# Editing an antibody against a Microbacterium helix-turn-helix protein

The target is a helix-turn-helix protein from Microbacterium, or possibly one domain of it: MATEVETRDEIEWLSPQQVADMLPGGVTVGKLERWRRLGGGPIFHKFGKTVAYLRSEVIDYIRQTACRSTSEAWTRARRSR

The starting binder is an antibody Fv: VH: QVQLVESGGVVVQPGGSLRLSCAASGFTFSDYLMHWVRQAPGKGLEWVSLITWDSSEIHYSDSVKGRFTISRDNSKNSLYLQMNSLRTEDTALYYCAKGTPQYANPGYMDAWGQGTLVTVSS VL: QSVLTQPPSASGTPGQRVTISCSGSSANLGIFNVNWYQHLPGTAPKLLIYSNSYRPSGVPDRFSGSKSGTSASLAISGLQSEDEADYYCAALEDNGNWVFGGGTKLTVL

Folding the sequences together gives this model.
Amino acid sequence: MATEVETRDEIEWLSPQQVADMLPGGVTVGKLERWRRLGGGPIFHKFGKTVAYLRSEVIDYIRQTACRSTSEAWTRARRSR
Amino acid sequence: QVQLVESGGVVVQPGGSLRLSCAASGFTFSDYLMHWVRQAPGKGLEWVSLITWDSSEIHYSDSVKGRFTISRDNSKNSLYLQMNSLRTEDTALYYCAKGTPQYANPGYMDAWGQGTLVTVSS
Amino acid sequence: QSVLTQPPSASGTPGQRVTISCSGSSANLGIFNVNWYQHLPGTAPKLLIYSNSYRPSGVPDRFSGSKSGTSASLAISGLQSEDEADYYCAALEDNGNWVFGGGTKLTVL
Repeated sequence: MATEVETRDEIEWLSPQQVADMLPGGVTVGKLERWRRLGGGPIFHKFGKTVAYLRSEVIDYIRQTACRSTSEAWTRARRSR
Repeated sequence: QVQLVESGGVVVQPGGSLRLSCAASGFTFSDYLMHWVRQAPGKGLEWVSLITWDSSEIHYSDSVKGRFTISRDNSKNSLYLQMNSLRTEDTALYYCAKGTPQYANPGYMDAWGQGTLVTVSS
Repeated sequence: QSVLTQPPSASGTPGQRVTISCSGSSANLGIFNVNWYQHLPGTAPKLLIYSNSYRPSGVPDRFSGSKSGTSASLAISGLQSEDEADYYCAALEDNGNWVFGGGTKLTVL
């Protein structure tokens, strides 16, 4: 029997790889790990040893950091790699 | 509960050396990246150095690189700053600050000591 | 000069809204979040805003932050005399260093 999952206020957990895929080219899981060590990148959370990111907090980071006028260029650059 | 107590600030001559200490309590010191930050008289805050929990990564501001050495002793819950070739521009109140934890939520400098005053004058 | 540029001073009267700007570069604010610190003379600095816009427990909601590209802003609404202090933005740089802005002295008239 499937358990109904309650979703509220954009509660969606992302892995470091999923976050790296959302960011402009050149951001790897390794780079995200270094940012977590130094404290400058997107907000992250720990569940035991597992690192997870809240999607809403990653979107806030993207909106406040990325230049919107270059968002299409970033998408094409990632696909051409 | 979290306490950081700096010590060792004194009056020294230009060209001299001095070692600052910071005693930590109220948290698991060995989980945290630690910082030194200073404020010269009449000036703003200047970041000086950081050291990760395991001492594997260390960074210095350009103003102190080559003259200052940050270190830590996790068994004593202590952070240190060895200052060599001191200049009058190094006169400042020196703070230690608790930074990013190794395996917890995102860190920031959320706890600071009251500072220890270093005066470099002839 | 400071890597992060702030106006050296700002002022307002009680009840007003004041904003303090912080301008950086692609090597810092263009990649990394901004934090804001309040520094009352004779005390240790206090974290006001982390990760651009989030408030730690105990900081009133009249303090708010935002960032767009390489520019950030701290806003204080409902200004009170106790808000008279120095305010600093801070961020990580891509070389692994942290940097502070030059600071803004806020006077409550």

The target's site runs from helical residues R34, W35, R37 and L38, through a loop spanning G39 to F44, into strand residues H45 and K46. It also includes E57, Y61 and Q64 to C67. Antibody positions are numbered sequentially along each chain.

All structures and binding changes here come from a prediction model, and none is measured. Each candidate is built on, and compared with, the best design so far, called the baseline.

## The second loop of each chain

What does Y to M at light-chain position 54 do? It is expected to hurt. In CDR-L2, Y54 rests against target I43. Flexible methionine may be a poor substitute for that flat ring, but the model cannot place this candidate reliably, so its contacts are unknown.

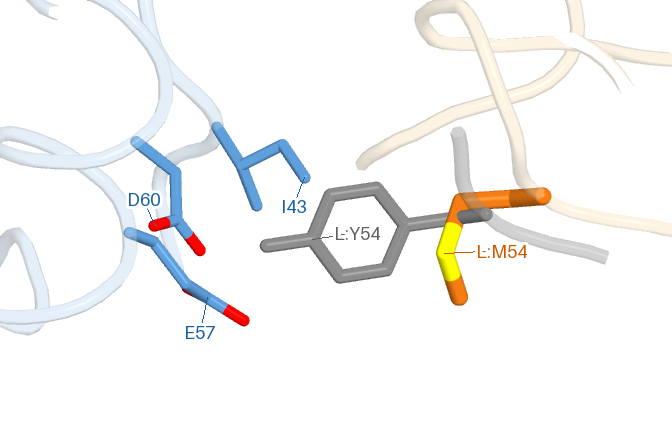
Light-chain Y to M at position 54 with target I43, E57 and D60; the old side chain is gray, the new one orange and the target blue. Each close-up shows one of several predicted models, with close polar atoms joined by dashes; the description keeps to bonds found in a majority of the models.

How about H to D at heavy-chain position 59? This candidate comes out behind in the prediction. The CDR-H2 histidine only grazes target R34. An acid might seem a natural partner for arginine, but the resulting pose is too uncertain to explain the loss.

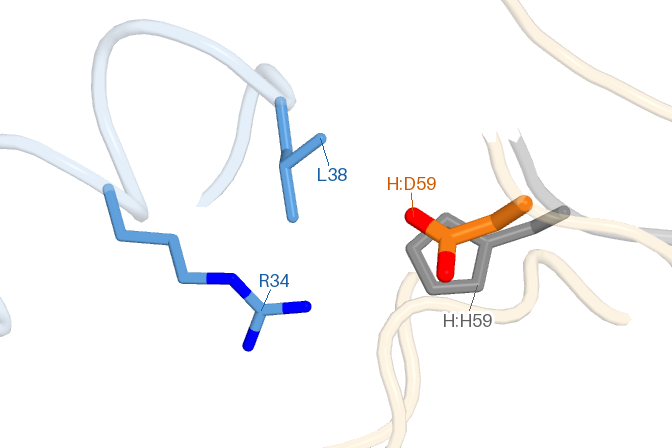
Heavy-chain H to D at position 59, with target R34 and L38.

## CDR-H3 and CDR-L1 along the target's loop

Does P to N at heavy-chain position 106 matter? The prediction is about level, so the baseline stays. Proline packs against target F44, whereas asparagine only brushes G39, I43 and F44. Heavy-chain N105 and G107 gain hydrogen bonds to the target backbone, perhaps offsetting the lost packing.

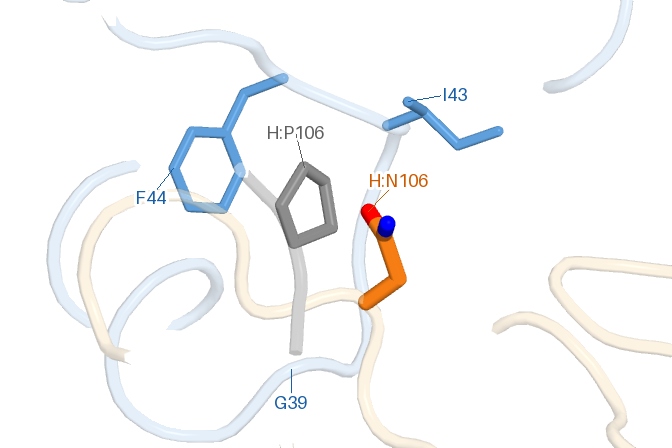
Heavy-chain P to N at position 106, with target G39, I43 and F44.

What happens with F to H at light-chain position 32? It is expected to be a stronger binder and becomes the baseline. Histidine keeps phenylalanine's packing against target W35 and G40 and adds a hydrogen bond to the G41 backbone. A polar ring plausibly suits this glycine-rich loop, where backbone is the main thing to grip. The gain comes despite light-chain N33 losing its backbone bond to G40, and light-chain N52 its packing on Q64.

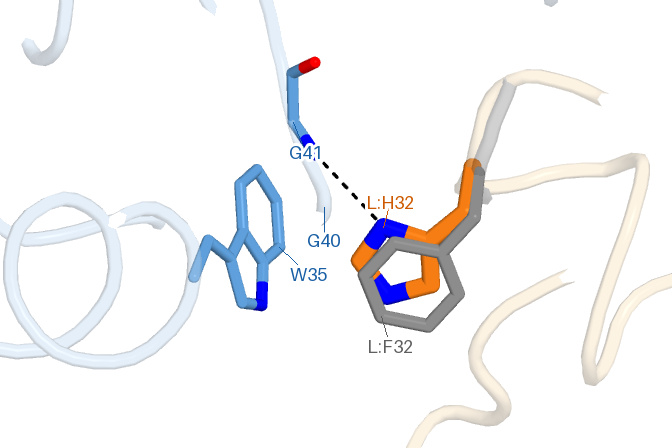
Light-chain F to H at position 32, with target W35, G40 and G41.

And Q to N at heavy-chain position 102? Predicted binding hardly moves, and the edit is dropped. Both amides only skim target K46, so shortening the side chain costs little.

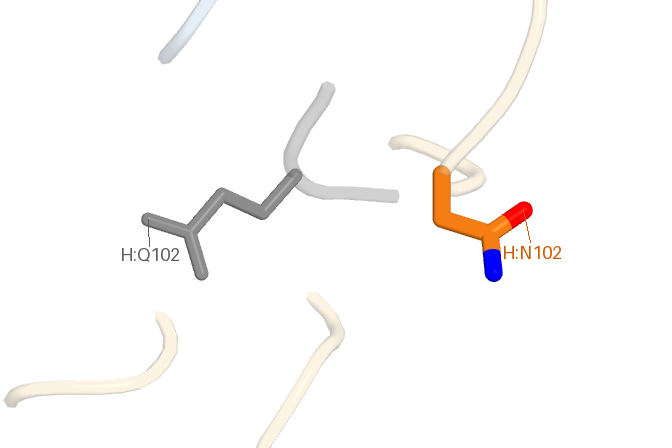
Heavy-chain Q to N at position 102, with the old binder overlaid on the new pose and no target residue close enough to draw.

What comes of N to A at light-chain position 33? It is expected to be a weaker binder. Asparagine hydrogen-bonds to the target's G41 backbone, which alanine's methyl group cannot do. Light-chain N52 and K67 also lose hydrogen bonds to Q64, despite some new contacts from CDR-L2. N33 may help hold the light chain in position.

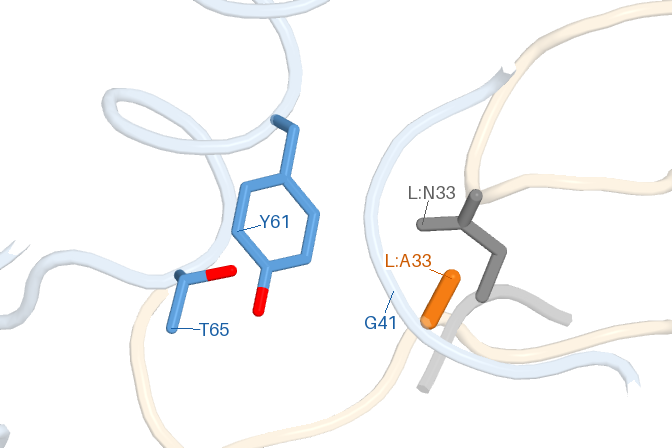
Light-chain N to A at position 33, with target G41, Y61 and T65.

## Around the target's basic residues

What if the heavy chain takes L to A at position 33, W to D at position 53 and Y to E at position 103? The trio comes out ahead in the prediction and joins the baseline. The old residues pack against target L38, R37 and K46, respectively. Now A33 and D53 only graze R37, E103 grazes F44 and K46, and heavy-chain D54 loses its salt bridge to R37. These contacts do not explain the gain. Added negative charge may suit this basic surface, but no single edit can take the credit.

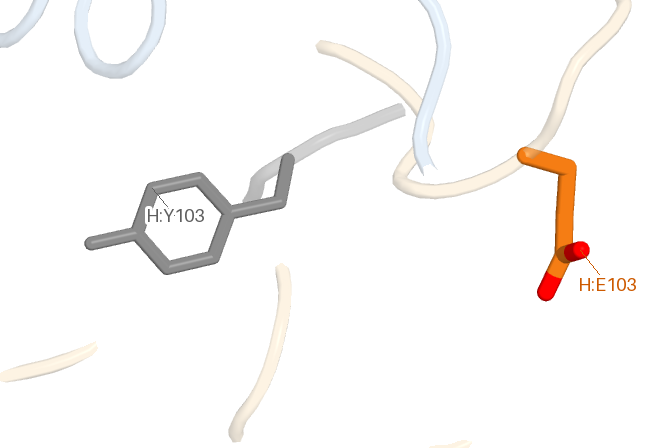
Heavy-chain Y to E at position 103, with the old binder overlaid on the new pose and no target residue close enough to draw.

How do heavy-chain L to V at position 50 and E to H at position 57 fare alongside light-chain D to L at position 94? They are expected to hurt badly. Shorter V50 nearly loses target L38. H57 lies against R34 and R37 but gives up glutamate's R34 salt bridge and L38 packing, while L94 loses aspartate's faint touch on R34. Heavy-chain D53 and D54 gain salt bridges to R37, which apparently cannot compensate. The blame cannot be divided among the edits.

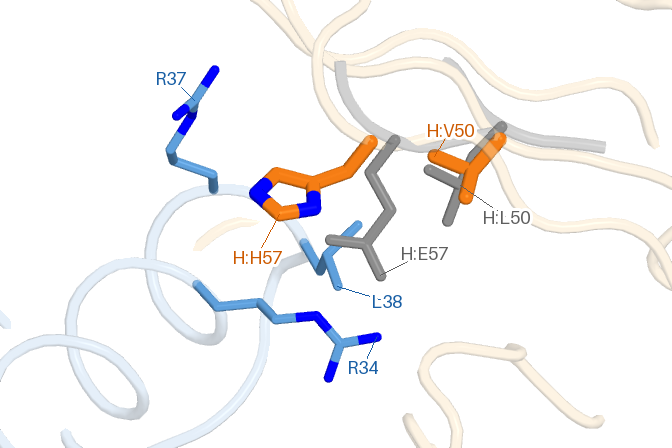
Heavy-chain E to H at position 57 and L to V at position 50, with target R34, R37 and L38.

What about T to Y at heavy-chain position 52? The candidate is expected to be a weaker binder. Threonine sits lightly against target R37 and L38; tyrosine packs on both and bonds to the R34 backbone. Heavy-chain D53 and D54 gain R37 salt bridges, but heavy-chain S56 loses its bond to R37 and E57 its packing on L38. The ring may win its contacts at its neighbors' expense.

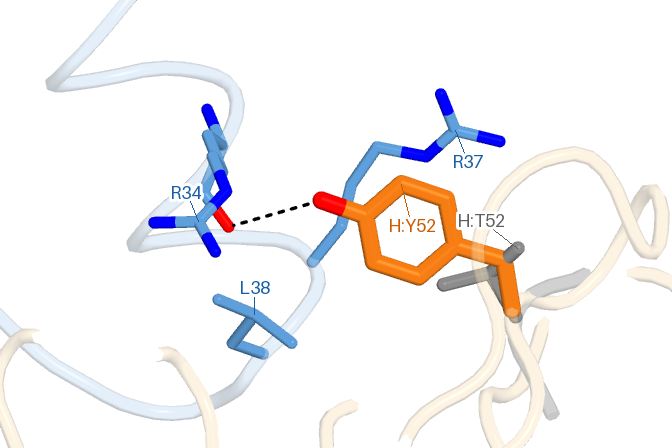
Heavy-chain T to Y at position 52, with target R34, R37 and L38.

Does Q to A at heavy-chain position 102 change anything? The prediction is essentially unchanged, as is the baseline. Glutamine has no lasting target contact here, and alanine only brushes F44 and K46. As with asparagine, side-chain identity seems to matter little.

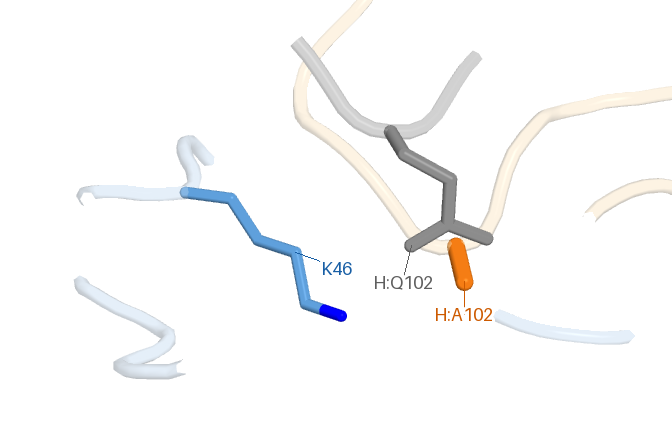
Heavy-chain Q to A at position 102, with target K46.

What does T to D at heavy-chain position 52 bring? It comes out behind in the prediction. Aspartate replaces threonine's light contacts with a salt bridge to target R37, so the contacts alone do not explain the loss. With tyrosine also trailing, small, neutral threonine may simply fit this loop better.

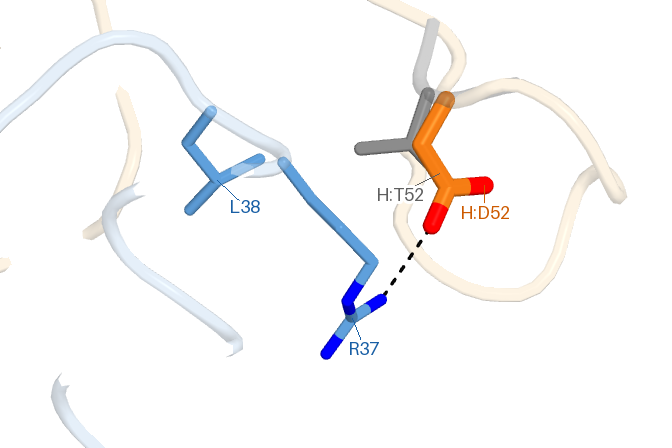
Heavy-chain T to D at position 52, with target R37 and L38.

How does S to R at heavy-chain position 56 fare? It roughly ties in the prediction and is not kept. Serine hydrogen-bonds to target R37, while arginine finds no stable partner. That bond appears dispensable.

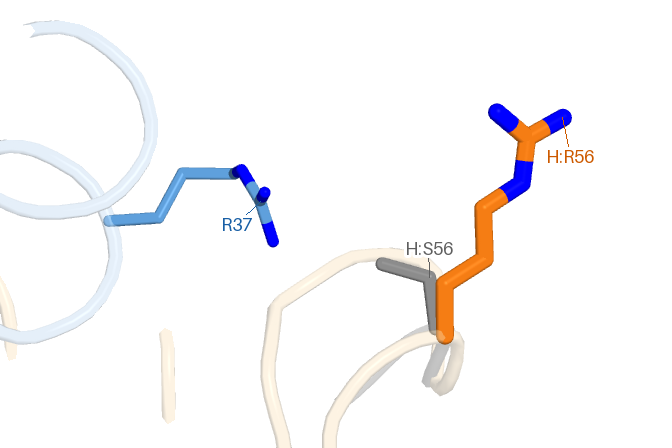
Heavy-chain S to R at position 56, with target R37.

## The W35 and G39 surface

What follows from heavy-chain P to Y at position 106 and Y to H at position 108, plus light-chain I to Q at position 31? The combination is expected to be a much weaker binder. Y106 loses proline's slight contact with target I43 and F44. H108 keeps tyrosine's G39 packing and adds L38 packing and a bond to the G39 backbone. Q31 gains a bond to Y61 but loses isoleucine's W35 packing. Light-chain H32 also lets go of G40 and G41, and light-chain G69 of Q64. A loosened light chain could explain the drop, though no edit is isolated.

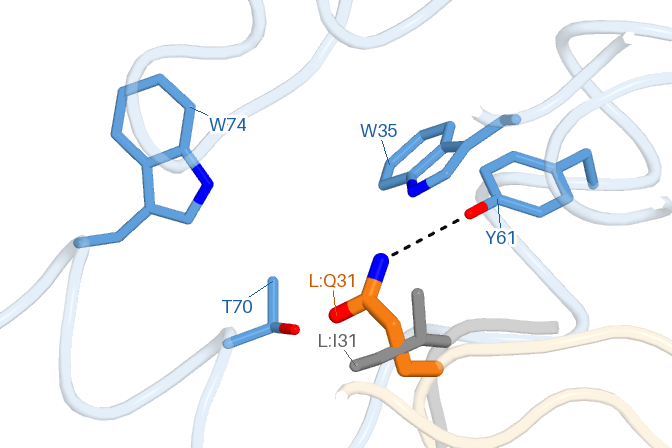
Light-chain I to Q at position 31, with target W35, Y61, T70 and W74.

What is the effect of T to F at heavy-chain position 100? It is expected to help, and it enters the baseline. Threonine skims target R36 through G39, while phenylalanine only grazes G39. The new contacts lie further along CDR-H3: E103 packs on target K46, and A104 packs on I43 and forms a backbone hydrogen bond with F44. The ring probably acts indirectly, by shaping the loop.

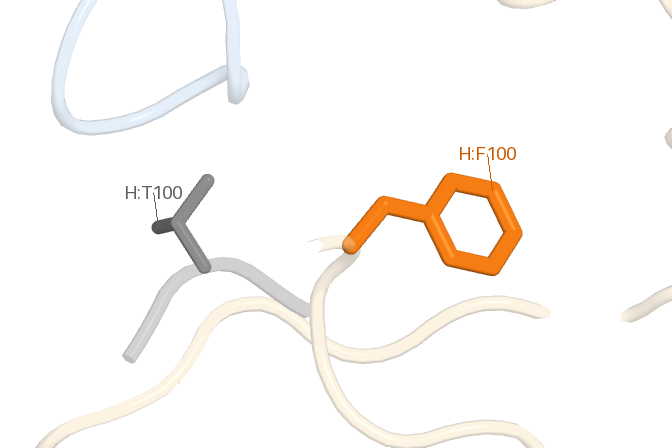
Heavy-chain T to F at position 100, with the old binder overlaid on the new pose and no target residue close enough to draw.

How does I to T at light-chain position 31 do? It is expected to hurt. Threonine keeps the backbone bond to target Y61 but loses the W35 packing. Light-chain H32 again releases G40 and G41, and heavy-chain A104 leaves I43. The echo of the glutamine candidate suggests that isoleucine's hydrophobic bulk steadies CDR-L1.

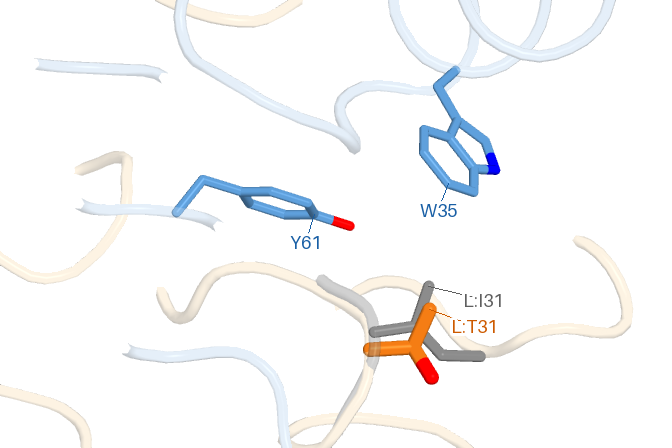
Light-chain I to T at position 31, with target W35 and Y61.

## What this target wants

The best design carries F to H at light-chain position 32 and four heavy-chain edits: L to A at 33, W to D at 53, T to F at 100 and Y to E at 103. It comes out far ahead of the start in the prediction, with moderate confidence in its interface.

Its sequence is: VH: QVQLVESGGVVVQPGGSLRLSCAASGFTFSDYAMHWVRQAPGKGLEWVSLITDDSSEIHYSDSVKGRFTISRDNSKNSLYLQMNSLRTEDTALYYCAKGFPQEANPGYMDAWGQGTLVTVSS VL: QSVLTQPPSASGTPGQRVTISCSGSSANLGIHNVNWYQHLPGTAPKLLIYSNSYRPSGVPDRFSGSKSGTSASLAISGLQSEDEADYYCAALEDNGNWVFGGGTKLTVL

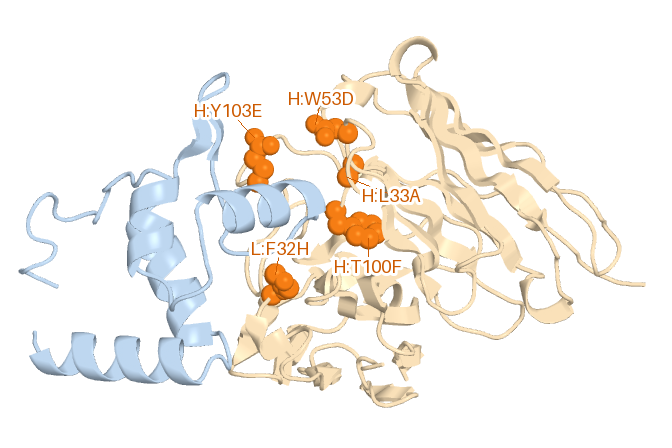
The final complex, with the target pale blue, the binder pale orange and side chains that differ from the start as orange spheres.

On the light chain, the predictions favor hydrophobic I31 against target W35, a polar ring at 32 and an amide at 33 to bond with the G41 backbone, and aromatic Y54 against I43.

On the heavy chain, they favor F100, with CDR-H3 pairing backbone to backbone with target F44. L50 against target L38 and acidic E57 against R34 and R37 look worth keeping, though they are only tested within a group. The same caution applies to A33, D53 and E103. Positions 56 and 102 tolerate the changes tried.

The predictions disfavor polar replacements at light-chain 31, alanine at light-chain 33, methionine at light-chain 54, tyrosine or aspartate at heavy-chain 52, and aspartate at heavy-chain 59. An extra salt bridge to this basic surface does not by itself promise stronger predicted binding.